User: The target is the RNA polymerase sigma factor 70 region 4 type 2 domain-containing protein from Betaproteobacteria.

Target sequence: MHQKQFLAALEACLAALPANTARAFLLREHLGMETGEICKDLGITPTHCWVLLYRARMALRLCLETNWFRK

Starting minibinder: GKSRFEQKVEFLLAKASELSREFGSPEAALDRIYSEKEEIARRVPDPEKRRMYLEELKAGRKFGKRVLERSGSLRDLAFYLAMFNLNPARDILQ

Predicted structure:
Amino acid sequence: MHQKQFLAALEACLAALPANTARAFLLREHLGMETGEICKDLGITPTHCWVLLYRARMALRLCLETNWFRK
Amino acid sequence: GKSRFEQKVEFLLAKASELSREFGSPEAALDRIYSEKEEIARRVPDPEKRRMYLEELKAGRKFGKRVLERSGSLRDLAFYLAMFNLNPARDILQ
């Protein structure tokens, strides 16, 4: 029951992210892609990939804090 | 067939379960998982990345405790850990 609610909240939060940020996150965490592969897919540098992944994680935790923990 | 993500979740669930039995609680397991990552992060040579990893791990540990408090489920904790799987080791090798 709680797992279903967490996933639904996470999906909603992912949909609110900028497209490249959400895609980088999913490629890394869901598909397990390494930095070089992600960079090739998105046309970005490794430094930019690192920043996108960092920003995705921070934004998702904030969104989940607001939309899952407080409801 | 389990997906790669599902395999990661099951691995983390097993690790969290084992650590929970060993150290007496799911919260203790969470603390051990984050302490291990913090130890690795302290060895990241780039000072800015090292600082950012340590900050994020502190926030992630606090968030993980909130997941346990709300859910009571090690499986939900495992999902959280799988989606927010910081790997500071990627930035250690020179």
């Amino acid at each position: 029951m709680h797992q279903k609610q967490f996933l639904a909240a996470l999906e909603a939060c992912l949909a609110a992210l900028p497209a490249n940020t959400a895609r980088a996150f999913l490629l890394r965490e869901h598909l397990g892609m390494e930095t070089g592969e992600i960079c090739k897919d998105l046309g970005i540098t490794p430094t930019h990939c690192w920043v996108l992944l960092y920003r995705a994680r921070m934004a998702l935790r904030l969104c989940l804090e607001t939309n899952w923990f407080r409801k | 067939g389990k997906s790669r993500f599902e395999q990661k979740v099951e691995f983390l669930l097993a690790k969290a379960s084992e650590l929970s039995r060993e150290f007496g609680s799911p919260e203790a397991a969470l603390d051990r998982i984050y302490s291990e990552k913090e130890e690795i992060a302290r060895r990241v040579p780039d000072p800015e990345k090292r600082r950012m990893y340590l900050e994020e791990l502190k926030a992630g540990r606090k968030f993980g405790k909130r997941v346990l408090e709300r859910s009571g489920s090690l499986r939900d904790l495992a999902f959280y850990l799988a989606m927010f799987n910081l790997n500071p080791a990627r930035d250690i090798l020179q």

Reply: All structures and effects here are predictions, with no binding measurements behind them.

User: What does L86->P do in the binder's loop after helix 4?

Reply: It is predicted to improve binding and becomes the current lead. Proline rests against the target's R57 as leucine did, while the binder's F84 newly reaches the target's F25. Proline's rigid ring may help shape the loop.

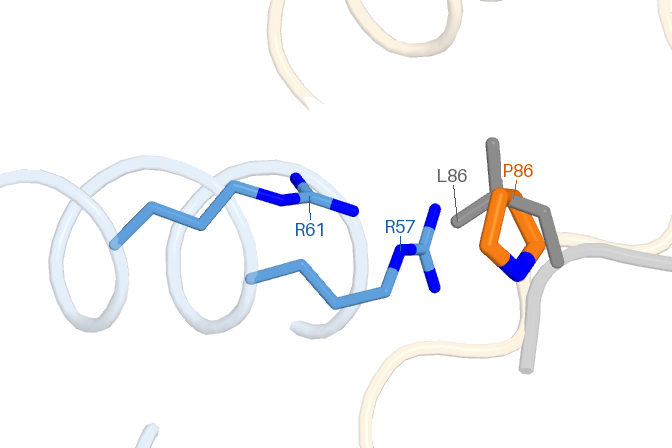
L86->P beside the target's R57 and R61, with the old side chain gray, the new one orange and target residues blue. Only one of the repeated predictions is pictured each time, with dashes for its possible hydrogen bonds; the description keeps to bonds found in a majority of the models.

User: What about F63->A in helix 3, with P86->L?

Reply: The pair is predicted to impair binding. F63 lies across the target's R61, L64, E65 and F69, whereas alanine reaches only F69. That lost surface probably matters, though the step also undoes the proline.

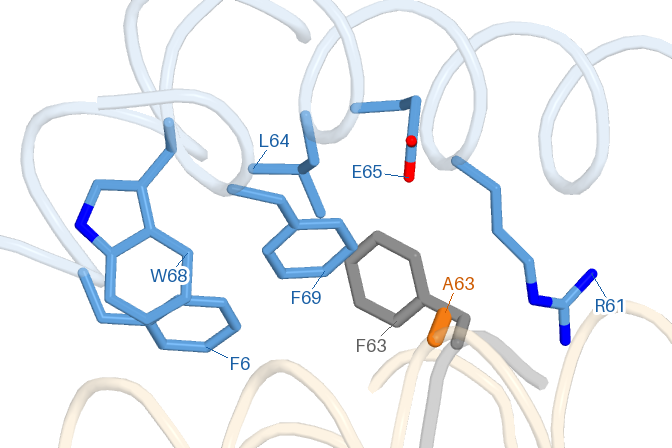
F63->A with the target's R61, L64, E65 and F69.

User: And E56->G with R66->S, both in helix 3?

Reply: They are predicted to destabilize the complex greatly, leaving no reliable placement for the binder. Both remove salt bridges: E56 pairs with the target's R57 and R61, and R66 with its E65.

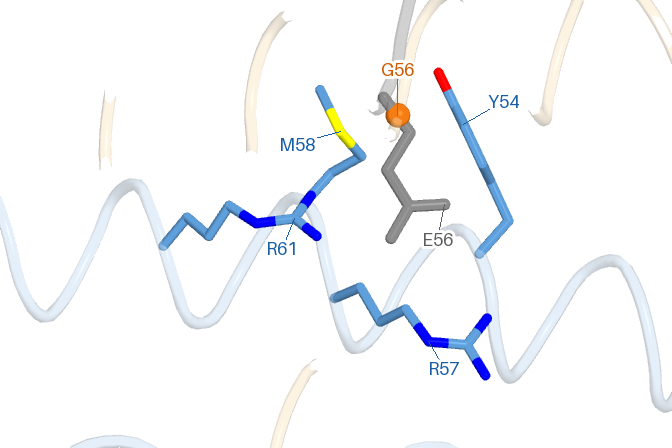
E56->G near the target's Y54, R57, M58 and R61.

User: How do A82->H in helix 4 and F84->Q just beyond it fare?

Reply: Together they are predicted to improve binding, and both enter the current lead. Alanine only grazes the target's E29, while histidine lies against E29 and H30 and hydrogen-bonds to H30. Glutamine gives up phenylalanine's contacts with the target's F25, L60 and L64 but hydrogen-bonds to R61 and the R57 backbone. These bonds may outweigh the lost packing and the binder's lost E56 salt bridge to R61.

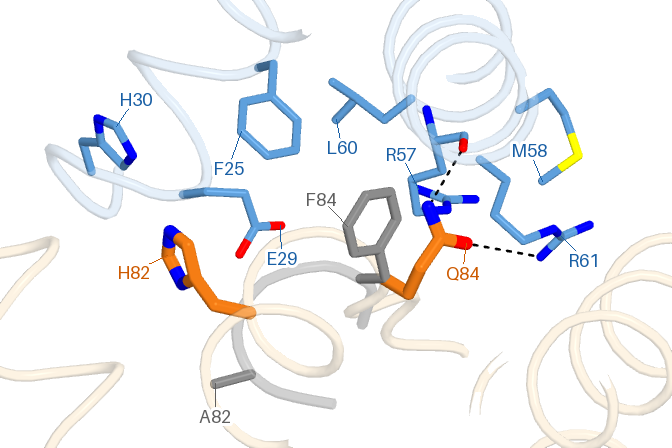
F84->Q and A82->H with the target's E29, H30, R57 and R61.

User: What follows from Y53->H and G60->Q in helix 3?

Reply: They are predicted to impair binding severely. Histidine keeps tyrosine's packing and hydrogen bond with the target's W50, and glutamine, like glycine, only skims the target. A few contacts shift elsewhere, but none clearly explains so large a drop.

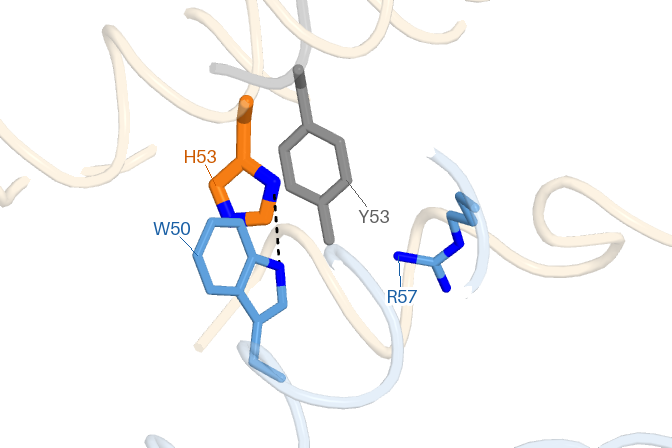
Y53->H beside the target's W50 and R57.

User: Suppose helix 1 takes F5->L and K8->L?

Reply: That is predicted to destabilize the complex. F5 nestles against the target's L7 and H30, but leucine just brushes H30. The other leucine cannot replace K8's salt bridge to the target's E29. Either loss could contribute.

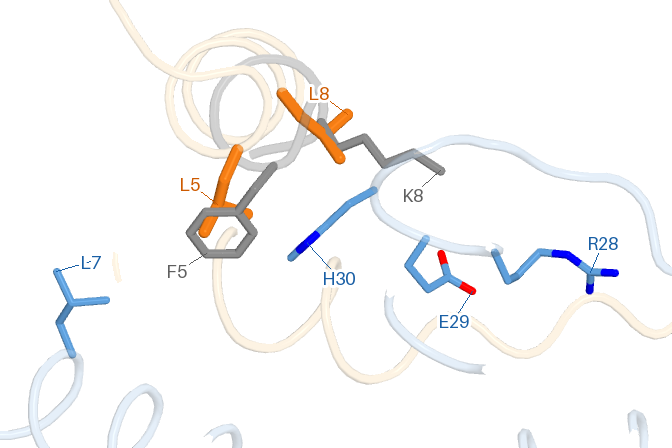
F5->L and K8->L near the target's L7, E29 and H30.

User: And F5->I with E56->L?

Reply: This step is predicted to impair binding heavily, and the binding arrangement becomes uncertain. It removes both the ring against the target's L7 and H30 and the charge paired with its R57.

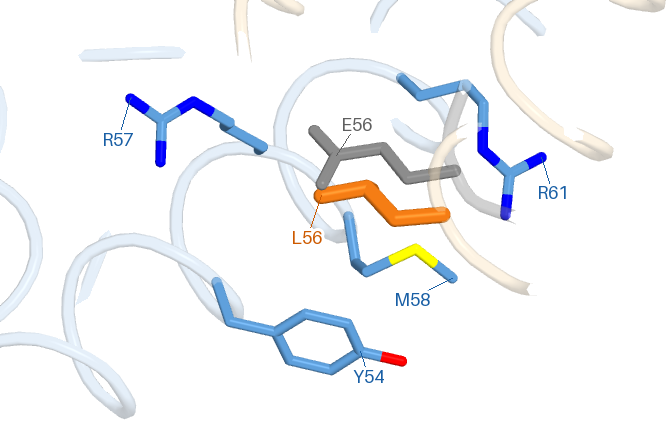
E56->L with the target's Y54, R57, M58 and R61.

User: What does D91->Y do near the binder's C-terminus?

Reply: Alone, it is predicted to destabilize the complex sharply. Aspartate hydrogen-bonds to the target's W50, whereas tyrosine merely leans on it. Ring packing appears a poor replacement for that polar contact.

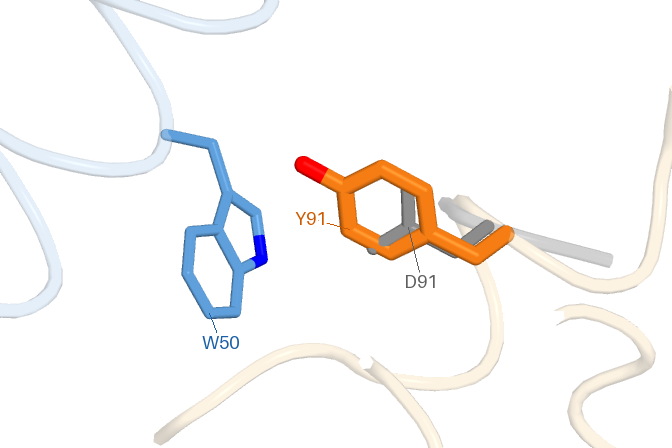
D91->Y beside the target's W50.

User: How about R70->M in helix 3?

Reply: The substitution is predicted to impair binding greatly. Arginine lies along the target's W68 and F69 and hydrogen-bonds to the F69 backbone. Methionine only touches F69, suggesting that this site needs a donor as well as a long side chain.

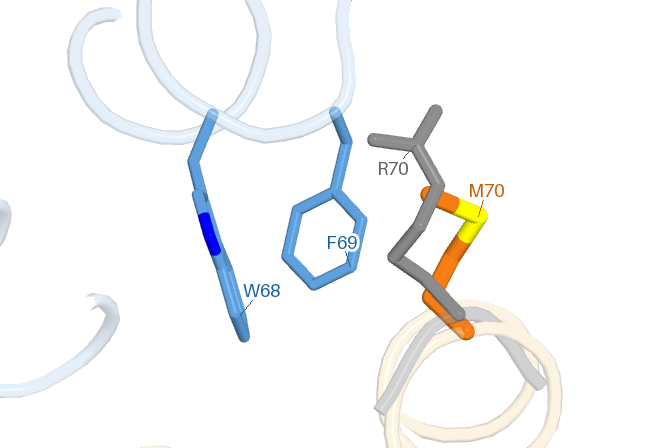
R70->M with the target's W68 and F69.

User: And Y80->R in helix 4?

Reply: It is predicted to destabilize the complex severely, with no dependable docking. Tyrosine makes only light contact with the target's F6, R61 and L64, which explains little. A positive charge near R61 may be unwelcome.

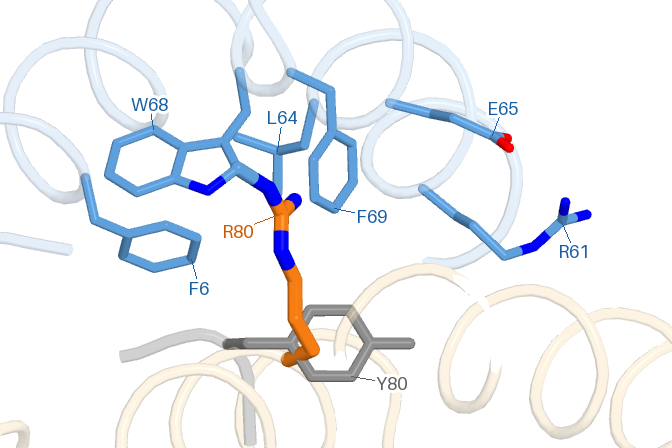
Y80->R near the target's F6, R61 and L64.

User: What happens with E56->K and G60->V?

Reply: They are predicted to impair binding drastically, and the complex cannot be modelled reliably. Lysine reverses the charge facing the target's R57, and valine adds bulk near its R61. Repulsion and crowding are both plausible.

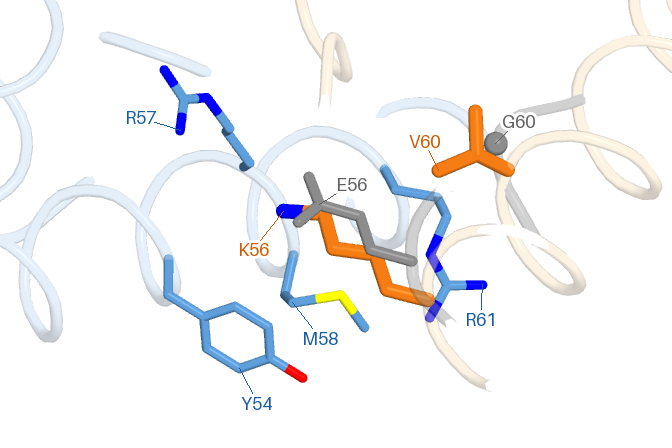
E56->K and G60->V with the target's R57, M58 and R61.

User: What about A59->L in helix 3, with P86->R?

Reply: This pair is predicted to destabilize the complex greatly, leaving the binder's position unresolved. Leucine enlarges a residue at the edge of the target's R61, while arginine replaces the rigid proline with a like charge beside the target's R57. Either could be responsible.

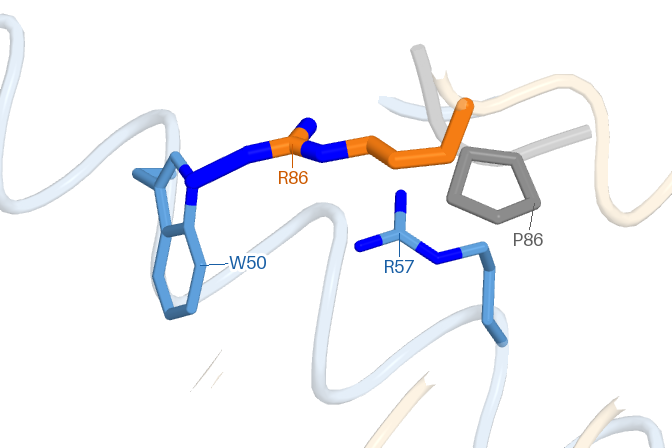
P86->R near the target's W50 and R57.

User: How does D91->N compare with the current lead?

Reply: It is predicted to impair binding severely, with no trustworthy arrangement emerging. Asparagine is about aspartate's size and could still hydrogen-bond to the target's W50. Taken with tyrosine, this suggests that the negative charge itself matters.

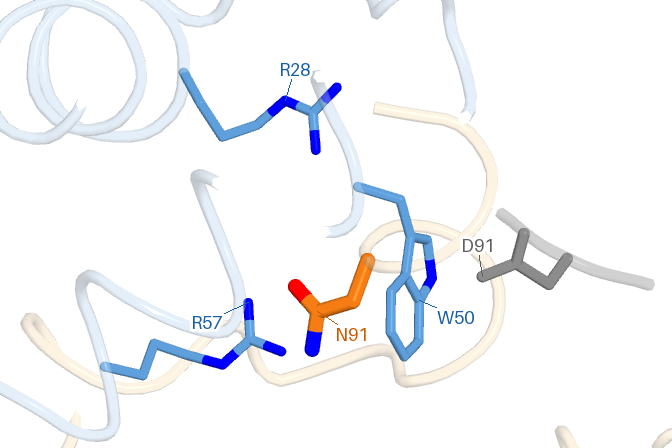
D91->N, laid onto the earlier design's pose, with the target's R28, W50 and R57.

User: And K49->A in helix 3 with D76->N in helix 4?

Reply: Together they are predicted to destabilize the complex heavily. Alanine still meets the target's W50, and asparagine keeps the contact with its F6 while adding Q3. The binder's Y53 loses its hydrogen bond to W50, but other bonds appear, so the contacts leave the cause unclear.

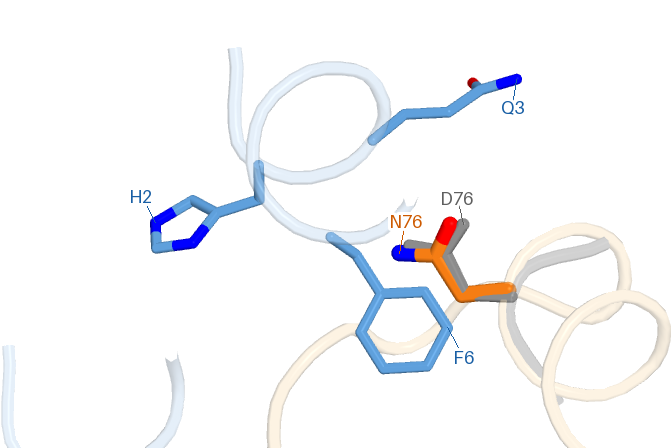
D76->N with the target's H2, Q3 and F6.

User: What does P86->L do by itself?

Reply: Restoring leucine is predicted to impair binding greatly. Both residues touch the target's R57, yet contacts shift elsewhere, and the binder's H82 trades its hydrogen bond with the target's H30 for one with E29. This fits the idea that proline helps through loop shape.

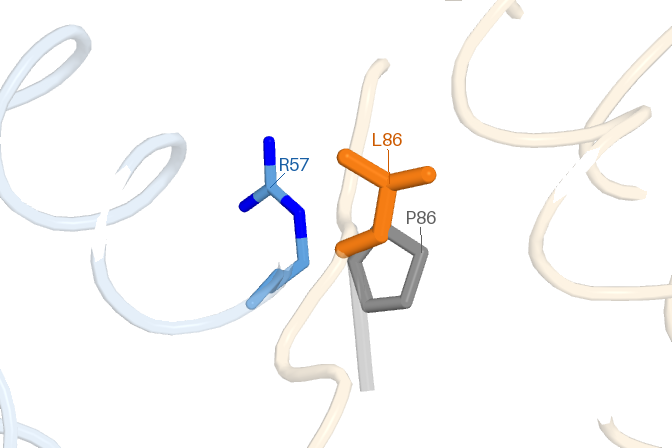
P86->L beside the target's R57.

User: And K8->N?

Reply: It is predicted to leave binding about the same, so the current lead keeps lysine. A hydrogen bond to the backbone of the target's E29 replaces the salt bridge, suggesting that charge is dispensable here.

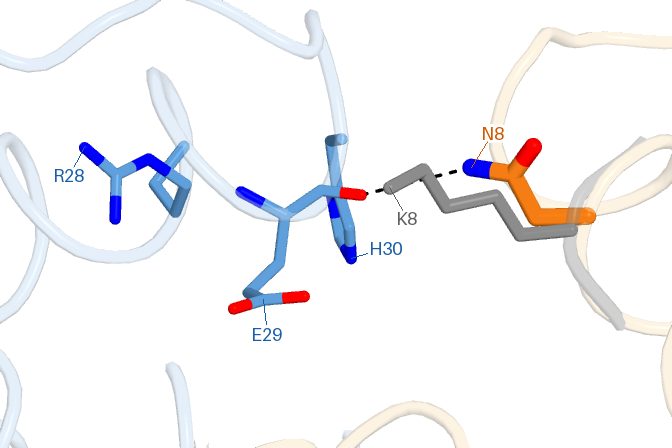
K8->N with the target's R28, E29 and H30.

User: What comes of E56->M with F63->D?

Reply: They are predicted to destabilize the complex severely. Methionine touches the target's Y54 but gives up M58 and the R57 salt bridge. Aspartate pairs with the target's R61, which apparently cannot offset that loss and the removal of phenylalanine's broad packing.

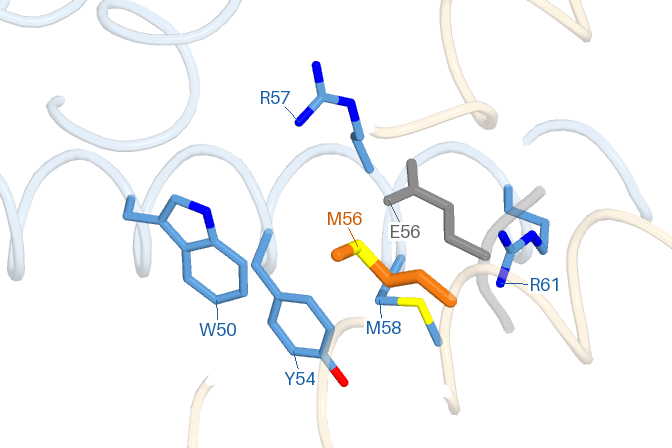
E56->M near the target's Y54, R57 and M58.

User: How about F79->R and M83->I in helix 4?

Reply: The two are predicted to improve binding and join the current lead. Arginine keeps phenylalanine's contacts with the target's F6 and L7 but loses L10. Isoleucine meets the target's L10, F25 and L60, as methionine did. It may fit this hydrophobic patch more firmly, but the contacts show no clear gain from either substitution.

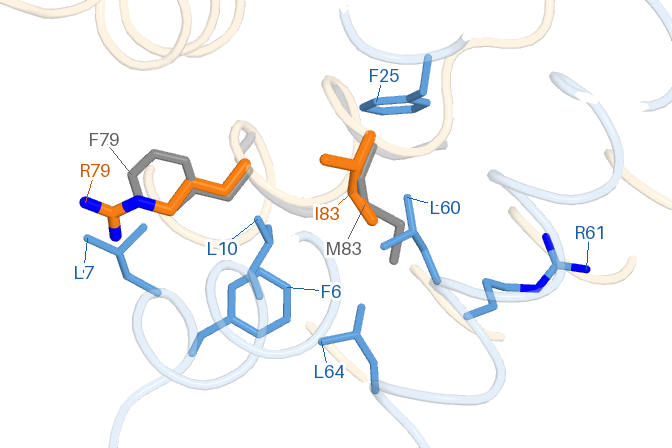
M83->I and F79->R with the target's F6, L7, L10, F25 and L60.

User: And R4->P in helix 1?

Reply: That is predicted to leave the complex about as stable, and it is not carried forward. Arginine's hydrogen bond to the backbone of the target's H30 gives way to packing against that residue, apparently an even trade.

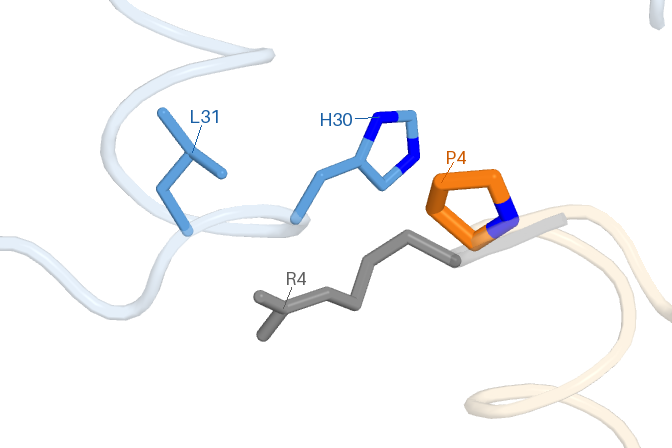
R4->P beside the target's H30 and L31.

User: Which design is best overall?

Reply: The one carrying F79->R, A82->H, M83->I, F84->Q and L86->P. This set is predicted to improve binding greatly over the start, and its interface is modelled with confidence.

Final sequence: GKSRFEQKVEFLLAKASELSREFGSPEAALDRIYSEKEEIARRVPDPEKRRMYLEELKAGRKFGKRVLERSGSLRDLARYLHIQNPNPARDILQ

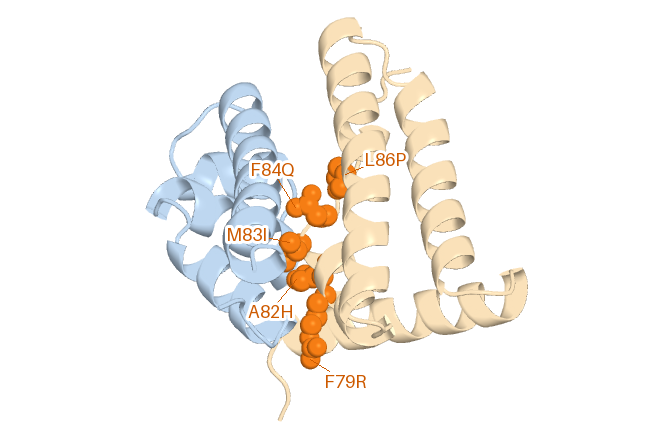
The whole final complex, with the target pale blue, the binder pale orange and side chains that differ from the start as orange spheres.

User: What does this target want from a binder?

Reply: The predictions favor hydrophobic packing bordered by specific polar contacts. Single substitutions give the clearest evidence: the binder's P86 beside the target's R57, a negative D91 at its W50, R70 along its W68 and F69, and Y80 near its F6 and R61.

Paired substitutions give less certain support to an acidic E56 facing the target's R57, aromatic F5 and F63, and hydrogen-bonding H82 and Q84 toward the target's H30 and R61. They also favor I83 in the target's L10, F25 and L60 patch, with R79 alongside. Binder positions 4 and 8 each tolerate some change.

The predictions argue against neutralizing the binder's D91, replacing P86 with leucine, removing R70's hydrogen-bonding group or putting arginine at 80. Losing E56's charge and adding bulk at 59 or 60 also look risky, though these appear only alongside other substitutions.